# Tuning a minibinder against a PIN domain nuclease

The target is the PIN domain nuclease of a toxin-antitoxin system from Acidobacteriota, and the starting design is a helical minibinder of 94 residues.

Target sequence: MTAYLLDTHYWIWLQLGDASQLKSDARDELLAIQRKRTLFLSAISILEIARLSSDGLLDLSMSVDQFVEVAIRSGGLQLLPLTTRILIESTRLPGTIHCDPADRLLVATTREHGLTLVTRDKALNKYAEQGHLNAYKL

Starting design: QFIEELEKLVKNSDNLAEILDKAFELFKKKFKDDDSIIKFLEEFLKTPPEDEDYKDLNSLAKTALSHFKKGNTKSAKKVVNFFLRQLVFVIARQ

Computed backbone of the complex, before any changes:
């Protein structure tokens, strides 16, 4: 059974029900995975959401605390921490990858836990073609 | 009453997307204006929370009511939509 890690944008889109970004086919697929409890989140995505909210680029109409706590407890999404190993591995990923530190941490988390990263990011999907990351361009 | 109907939707389907779509349809049919939504949230908050999941839902209901009180209807409805999604998830996890 394949387990998935959401990138930060997919987390926001799924949890808020953003039909403009997450079309019904993709939404339905992710909800099915969520119901099976094989849908994961990275702690780095919490930082990204908090920064977007602080910078006025994301309006949740609730606190970031509420948004995160509800996803984990009520929503059945499973949070993965940034361990020492993940932090270190993010600086020495195999092959060729050019992405920001948050994306490197998502990749390292995905690899450490044997997951598939749900992302539309071109650089991350290109990196997956090298065989060092399982990615799902949904 | 509404929650009882949600429980029936969850019982009759394993498809979370289908349950959510029907739950939103049902909610719109039962609560056609802001006043009816406000009353629903106020009644929801009268039930003491026994579960961590229900504490989160109570917190969202309070946030939505605060937005309604301030006249921030767009924000209030955003929180209500989020509340309804999470209520369905809580019931479906049972």
């Amino acid at each position: 059974m394949t387990a998935y890690l959401l990138d930060t944008h997919y987390w926001i889109w799924l949890q808020l029900g953003d039909a403009s970004q997450l079309k019904s086919d993709a939404r339905d697929e992710l909800l099915a995975i969520q119901r099976k409890r094989t849908l994961f989140l990275s702690a780095i995505s919490i930082l990204e959401i908090a920064r977007l909210s602080s910078d006025g680029l994301l309006d949740l109409s609730m606190s970031v605390d509420q948004f995160v706590e509800v996803a984990i407890r009520s929503g059945g999404l499973q949070l993965l921490p940034l361990t020492t190993r993940i932090l270190i591995e993010s600086t020495r990923l195999p092959g060729t990858i050019h992405c920001d530190p948050a994306d490197r941490l998502l990749v390292a988390t995905t690899r450490e836990h044997g997951l598939t990263l749900v992302t539309r990011d071109k650089a991350l999907n290109k990196y997956a073609e090298q065989g060092h990351l399982n990615a799902y361009k949904l | 009453q509404f929650i009882e109907e949600l429980e029936k939707l969850v019982k009759n389907s394993d498809n979370l997307a289908e349950i959510l779509d029907k739950a939103f349809e049902l909610f719109k049919k039962k609560f056609k204006d802001d006043d009816s939504i406000i009353k629903f949230l106020e009644e929801f908050l009268k039930t003491p929370p026994e579960d961590e999941d229900y504490k989160d839902l109570n917190s969202l209901a309070k946030t939505a009511l605060s937005h309604f009180k301030k006249g921030n209807t767009k924000s209030a409805k955003k929180v209500v939509n989020f509340f309804l999604r999470q209520l369905v998830f809580v019931i479906a996890r049972q």

All structures and outcomes here come from computation, so every effect on binding is a prediction rather than a measurement. Target residues are always labelled as such; the rest belong to the binder.

The binder presents helices 2, 4 and 5 to the target. On helix 5, F82 nestles among target Q15, M62, F67 and V70, while F89 rests against target L31, Q34 and G75. Helix 4 runs past target Q66 and V70, with E52 and D56 forming salt bridges to target R73. Helix 2 lies along target R27, D28, L31 and R35.

## Step 1: A17->L/R93->K

A17->L/R93->K ranks far worse than the start. On helix 2, the larger leucine keeps its contact with target D28 and reaches target S24, but nearby D21 loses its salt bridge to target R27. On helix 5, lysine fails to keep the arginine's hydrogen bond to the backbone of target R73. Either substitution could be responsible.

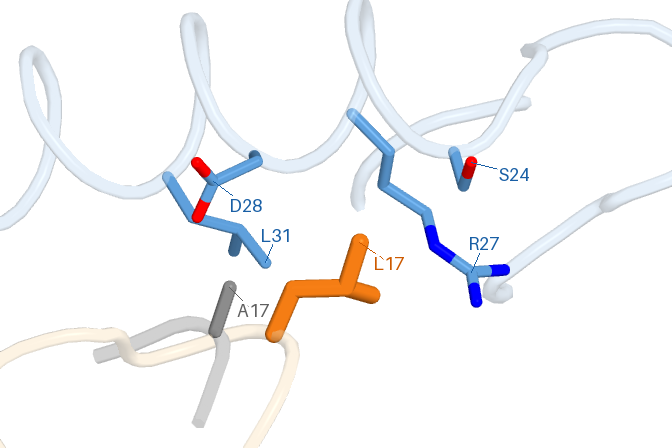
A17->L near target S24, R27, D28 and L31, with the old side chain gray, the new one orange and target residues blue. Dashes in these pictures mark polar contacts in a single prediction; the text counts only contacts that most of the models share.

## Step 2: S75->A/F82->E

The predicted effect of S75->A/F82->E is strongly negative. The variant cannot be placed reliably, so its contacts are unknown. Alanine lacks the hydroxyl that bonded to target S61, and glutamate would bring charge into the largely nonpolar site of F82, a plausible cost.

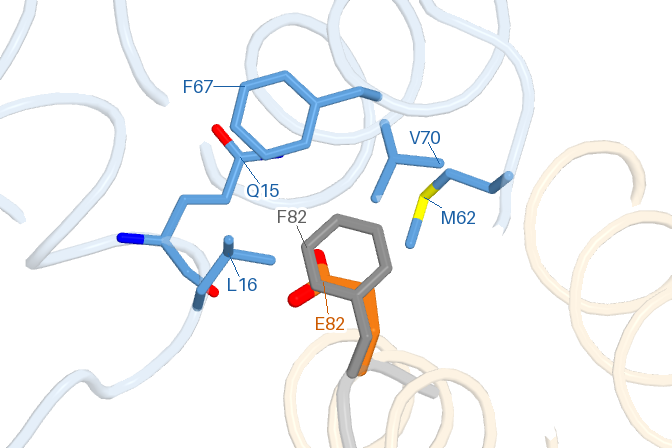
F82->E laid onto the earlier design's pose, beside target Q15, M62, F67 and V70.

## Step 3: K78->Q/R85->M

K78->Q/R85->M is predicted to be tolerated, with no clear gain, so the start remains the best design so far. Q78 gives up the salt bridge to target D59 but keeps the bond to its backbone and adds one to target S61. M85 leans against target Q15, replacing hydrogen bonds to the backbone of target L14 and Q15. Neither positive charge on helix 5 appears essential.

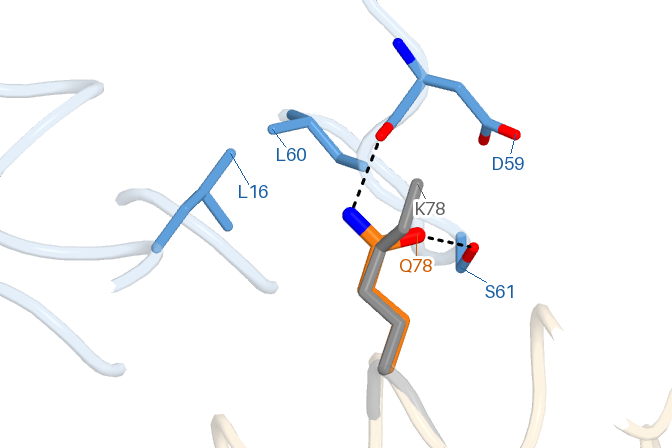
K78->Q beside target D59, L60 and S61.

## Step 4: D14->Q/F82->H

D14->Q/F82->H ranks much worse. In the loop before helix 2, Q14 loses the backbone hydrogen bond to target R35. H82 still meets target Q15, M62 and F67 but no longer target V70. A smaller, more polar ring may fill this site poorly, though the loop change could also contribute.

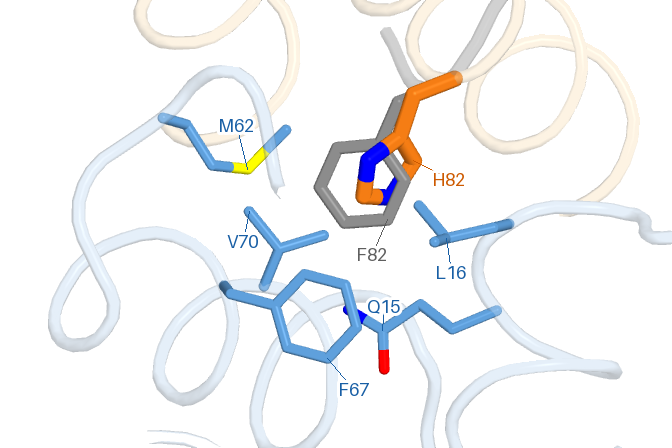
F82->H among target Q15, M62, F67 and V70.

## Step 5: D14->Y/F89->R

D14->Y/F89->R is predicted to be severely damaging. Y14 keeps the backbone bond to target R35, but R89 only grazes target L31 and Q34, where phenylalanine rested firmly. The pair also removes a negative charge and adds a positive one, which may suit this arginine-rich part of the target badly.

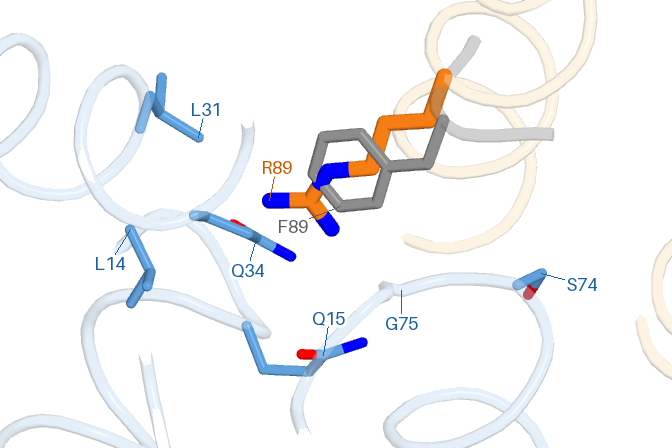
F89->R near target L31, Q34, S74 and G75.

## Step 6: D56->P/R93->N

D56->P/R93->N ranks better and is carried forward as the best design so far. On helix 4, proline gives up a salt bridge to target R73, but removes a negative charge near target E69 and fits against target E69, V70 and R73. N93 removes a positive charge near target R37 and forms backbone hydrogen bonds with target R37 and S74. D14 also gains a salt bridge to target R35. Relief of like-charge repulsion is a plausible explanation at both positions, though their shares cannot be separated.

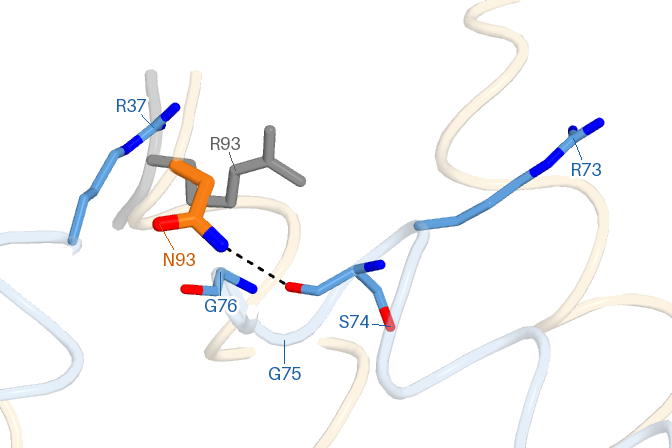
R93->N beside target R37, R73, S74 and G75.

## Step 7: P56->D/S75->K

For P56->D/S75->K, the predicted effect is negative. Aspartate recovers the salt bridge to target R73 but loses proline's contact with target E69. K75 touches target S61 without the serine's hydrogen bond. The restored salt bridge is evidently not enough to offset the pair's costs.

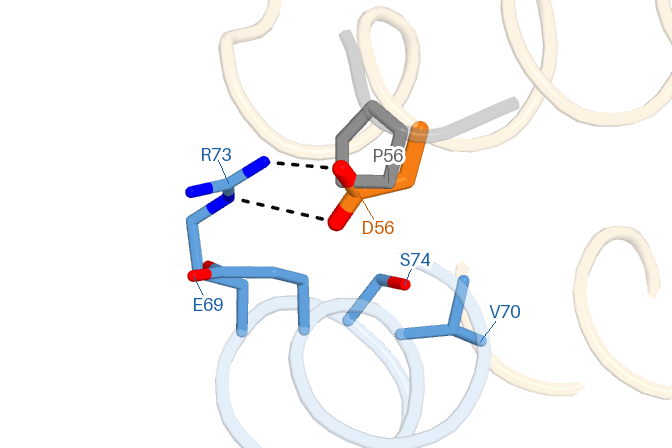
P56->D beside target E69, V70 and R73.

## Step 8: E52->P/F82->E

E52->P/F82->E ranks far worse. P52 loses both the salt bridge and the backbone bond to target R73. E82 hydrogen-bonds to target Q15 but loses touch with target L16 and F67. As in step 2, a charge in this nonpolar site is a likely liability.

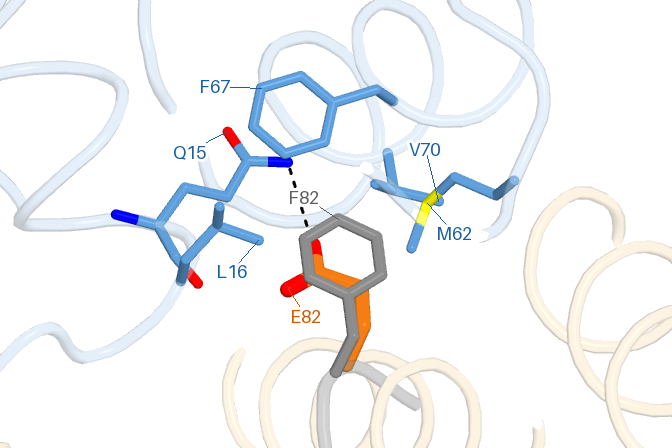
F82->E among target Q15, L16, M62, F67 and V70.

## Step 9: E52->Q/F89->N

E52->Q/F89->N ranks about level with the best design so far and is not kept. Q52 merely brushes target R73, while N89 exchanges contacts with target L31 and G75 for a hydrogen bond to target Q34. Position 89 can apparently do without an aromatic ring.

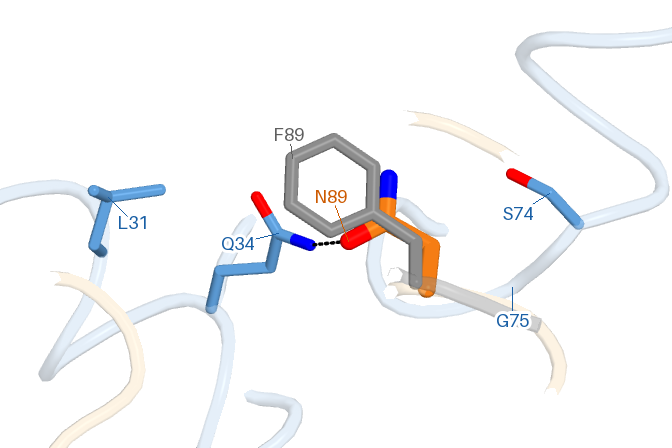
F89->N near target L31, Q34 and G75.

## Step 10: R85->Y/N93->Q

R85->Y/N93->Q is predicted to be damaging. Tyrosine reaches toward target L31 and Q34, abandoning the backbone of target L14 and Q15. The longer Q93 still bonds to target R37 but loses the backbone of target S74. New contacts do not guarantee a gain, and either side chain may be too large for its place.

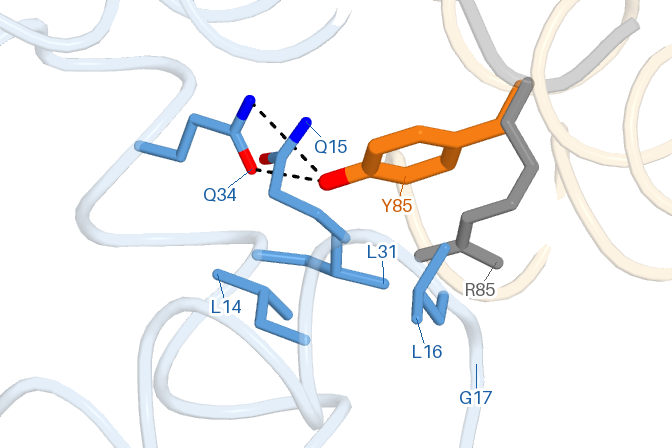
R85->Y near target L14, Q15, L31 and Q34.

## Step 11: K78->P/R85->D

K78->P/R85->D has a strongly negative predicted effect, and no trustworthy binding arrangement emerges. Both charges were dispensable in step 3, so the replacements are the likelier problem. Proline may disrupt helix 5, and aspartate cannot donate hydrogen bonds to target backbone carbonyls as arginine can.

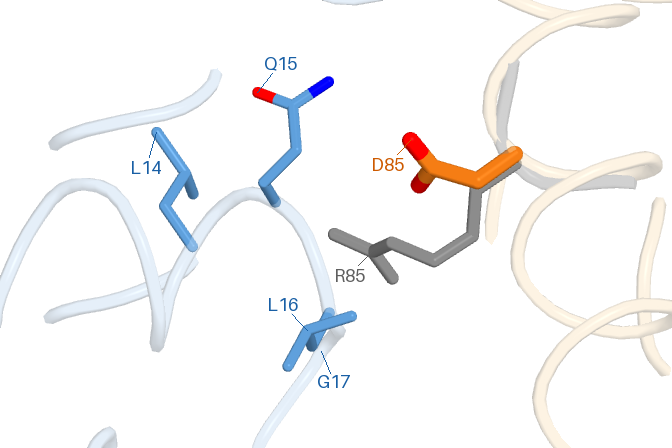
R85->D laid onto the earlier design's pose, beside target L14, Q15, L16 and G17.

## Step 12: D14->H/F89->E

D14->H/F89->E ranks much worse. H14 loses the salt bridge to target R35. E89 bonds to target Q34, just as the tolerated asparagine did, so the difference may lie in its charge or in the loss of D14.

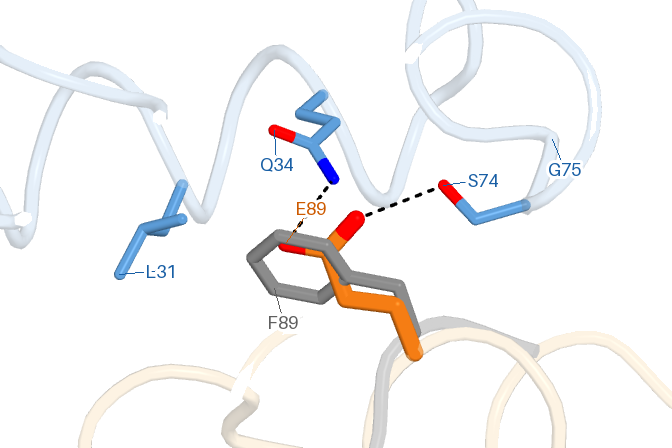
F89->E near target L31, Q34 and G75.

## Step 13: P56->N/K78->N

P56->N/K78->N is predicted to be tolerated but does not displace the best design so far. N56 retains only the contact with target V70, yet adds no charge near target E69. N78 trades its bonds to target D59 for a hydrogen bond to target S61, the partner that glutamine also found.

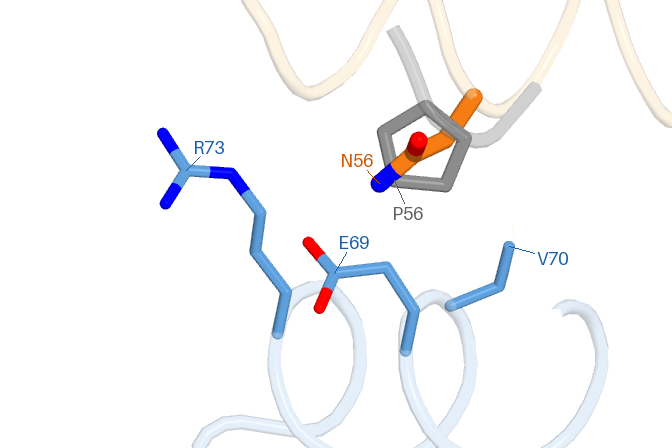
P56->N beside target E69, V70 and R73.

## Step 14: L60->N/F82->L

With L60->N/F82->L, the design ranks far worse. On helix 4, N60 has only faint contact with target Q66 and V70. L82 keeps target Q15 and M62 but falls short of target L16, F67 and V70. Both substitutions uncover the same nonpolar patch, which probably explains the drop.

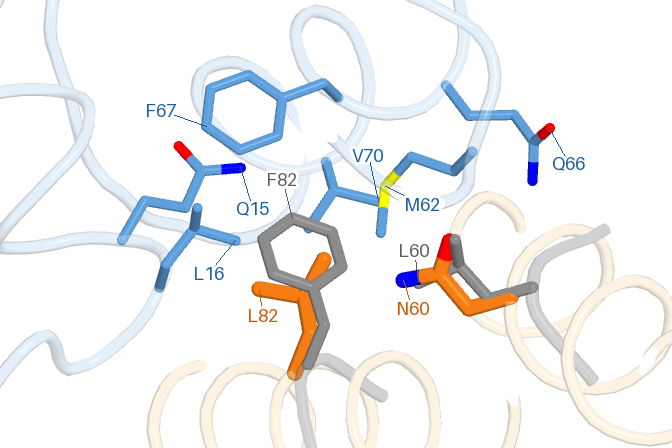
F82->L and L60->N near target M62, Q66, F67 and V70.

## Step 15: R85->Q/Q86->N

R85->Q/Q86->N is predicted to be advantageous and becomes the best design so far. Q85 keeps only the hydrogen bond to the backbone of target L14. N86 stays against target V70 but drops its bonds to target Q15 and S74. Elsewhere, L57 meets target S74 and F89 meets target R35. The shorter side chains may let the helices settle differently, but the contacts do not clearly explain the gain.

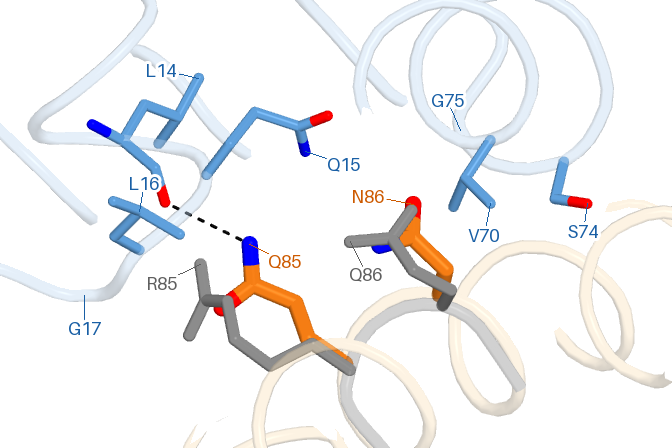
Q86->N and R85->Q near target L14, Q15, V70 and S74.

## Step 16: P56->D/Q85->R

P56->D/Q85->R, which restores two starting residues, ranks worse. R85 regains its bond to the backbone of target Q15. D56 pairs with target R73 but again sits close to the like charge of target E69, while E52 loses its own salt bridge to target R73. The result fits a preference for neutral residues here without isolating either position.

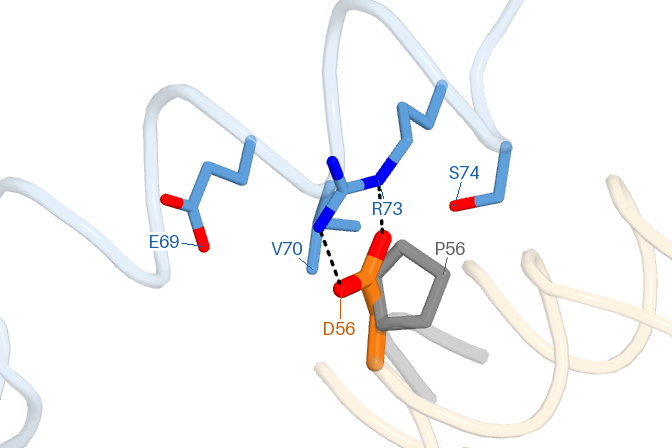
P56->D beside target E69, V70, R73 and S74.

## Step 17: P56->N/V90->Q

The predicted effect of P56->N/V90->Q is negative. N56 touches only target E69, and Q90 loses valine's close fit against target S74, as L57 also loses its contact there. Since N56 was tolerated in step 13, suspicion falls on Q90, although the surrounding design has changed.

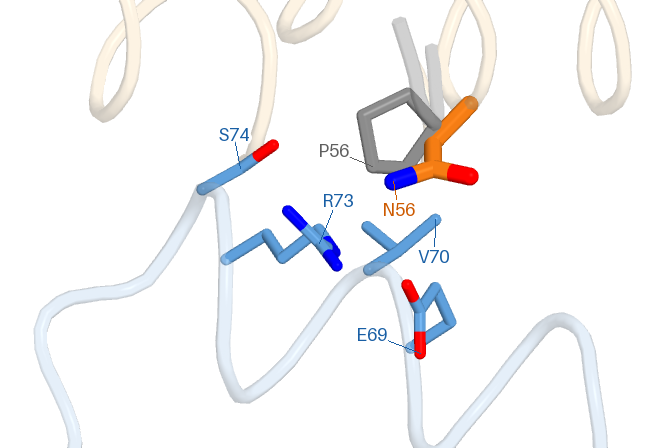
P56->N near target E69, V70, R73 and S74.

## Step 18: E52->Q/S59->G

E52->Q/S59->G leaves the ranking essentially unchanged and is not kept. Q52 again forgoes the salt bridge to target R73. G59 loses the side-chain hydrogen bond to target Q66 but preserves the backbone one. Both helix 4 side chains appear dispensable.

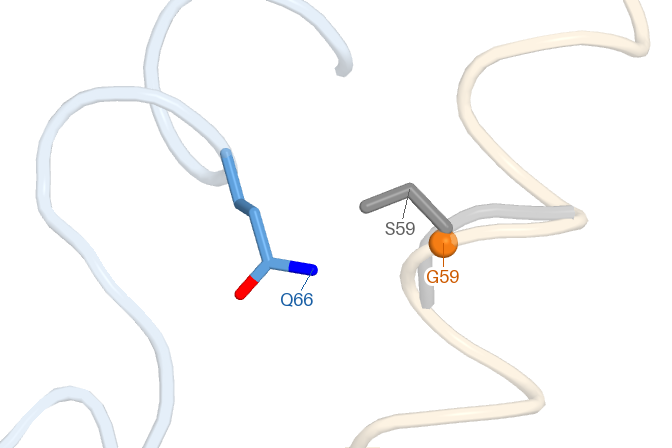
S59->G beside target Q66.

## The final design

The best design overall comes from step 15 and carries D56->P/R85->Q/Q86->N/R93->N. It ranks better than the start, and its interface is predicted with confidence.

Final sequence: QFIEELEKLVKNSDNLAEILDKAFELFKKKFKDDDSIIKFLEEFLKTPPEDEDYKPLNSLAKTALSHFKKGNTKSAKKVVNFFLQNLVFVIANQ

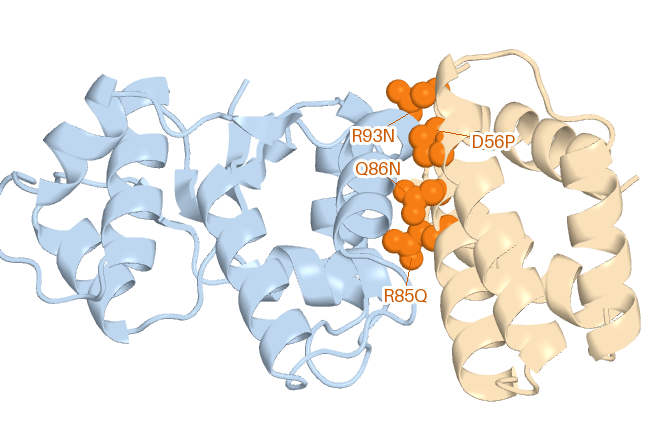
The final complex, with the target pale blue, the binder pale orange and side chains that differ from the start as orange spheres.

## What this target wants from a binder

The predictions favor nonpolar cover for the patch around target M62, F67 and V70, supplied by F82 and L60. Every variant replacing F82 ranks far worse, although each carries a second substitution. A compact V90 against target S74 also seems worth keeping, as do D14 near target R35 and S75 bonded to target S61.

Around this core, the predictions favor modest, uncharged side chains: proline at 56, glutamine at 85 and asparagine at 86 and 93, though N93 shows no steady contact in the final model. Position 89 accepts phenylalanine or asparagine, and positions 52 and 78 can exchange their salt bridges for neutral amides.

The predictions argue against charge at 82 or 89, like charges facing target E69 or R37, and proline at 78. Because substitutions come in pairs throughout, each of these single-position preferences remains an inference.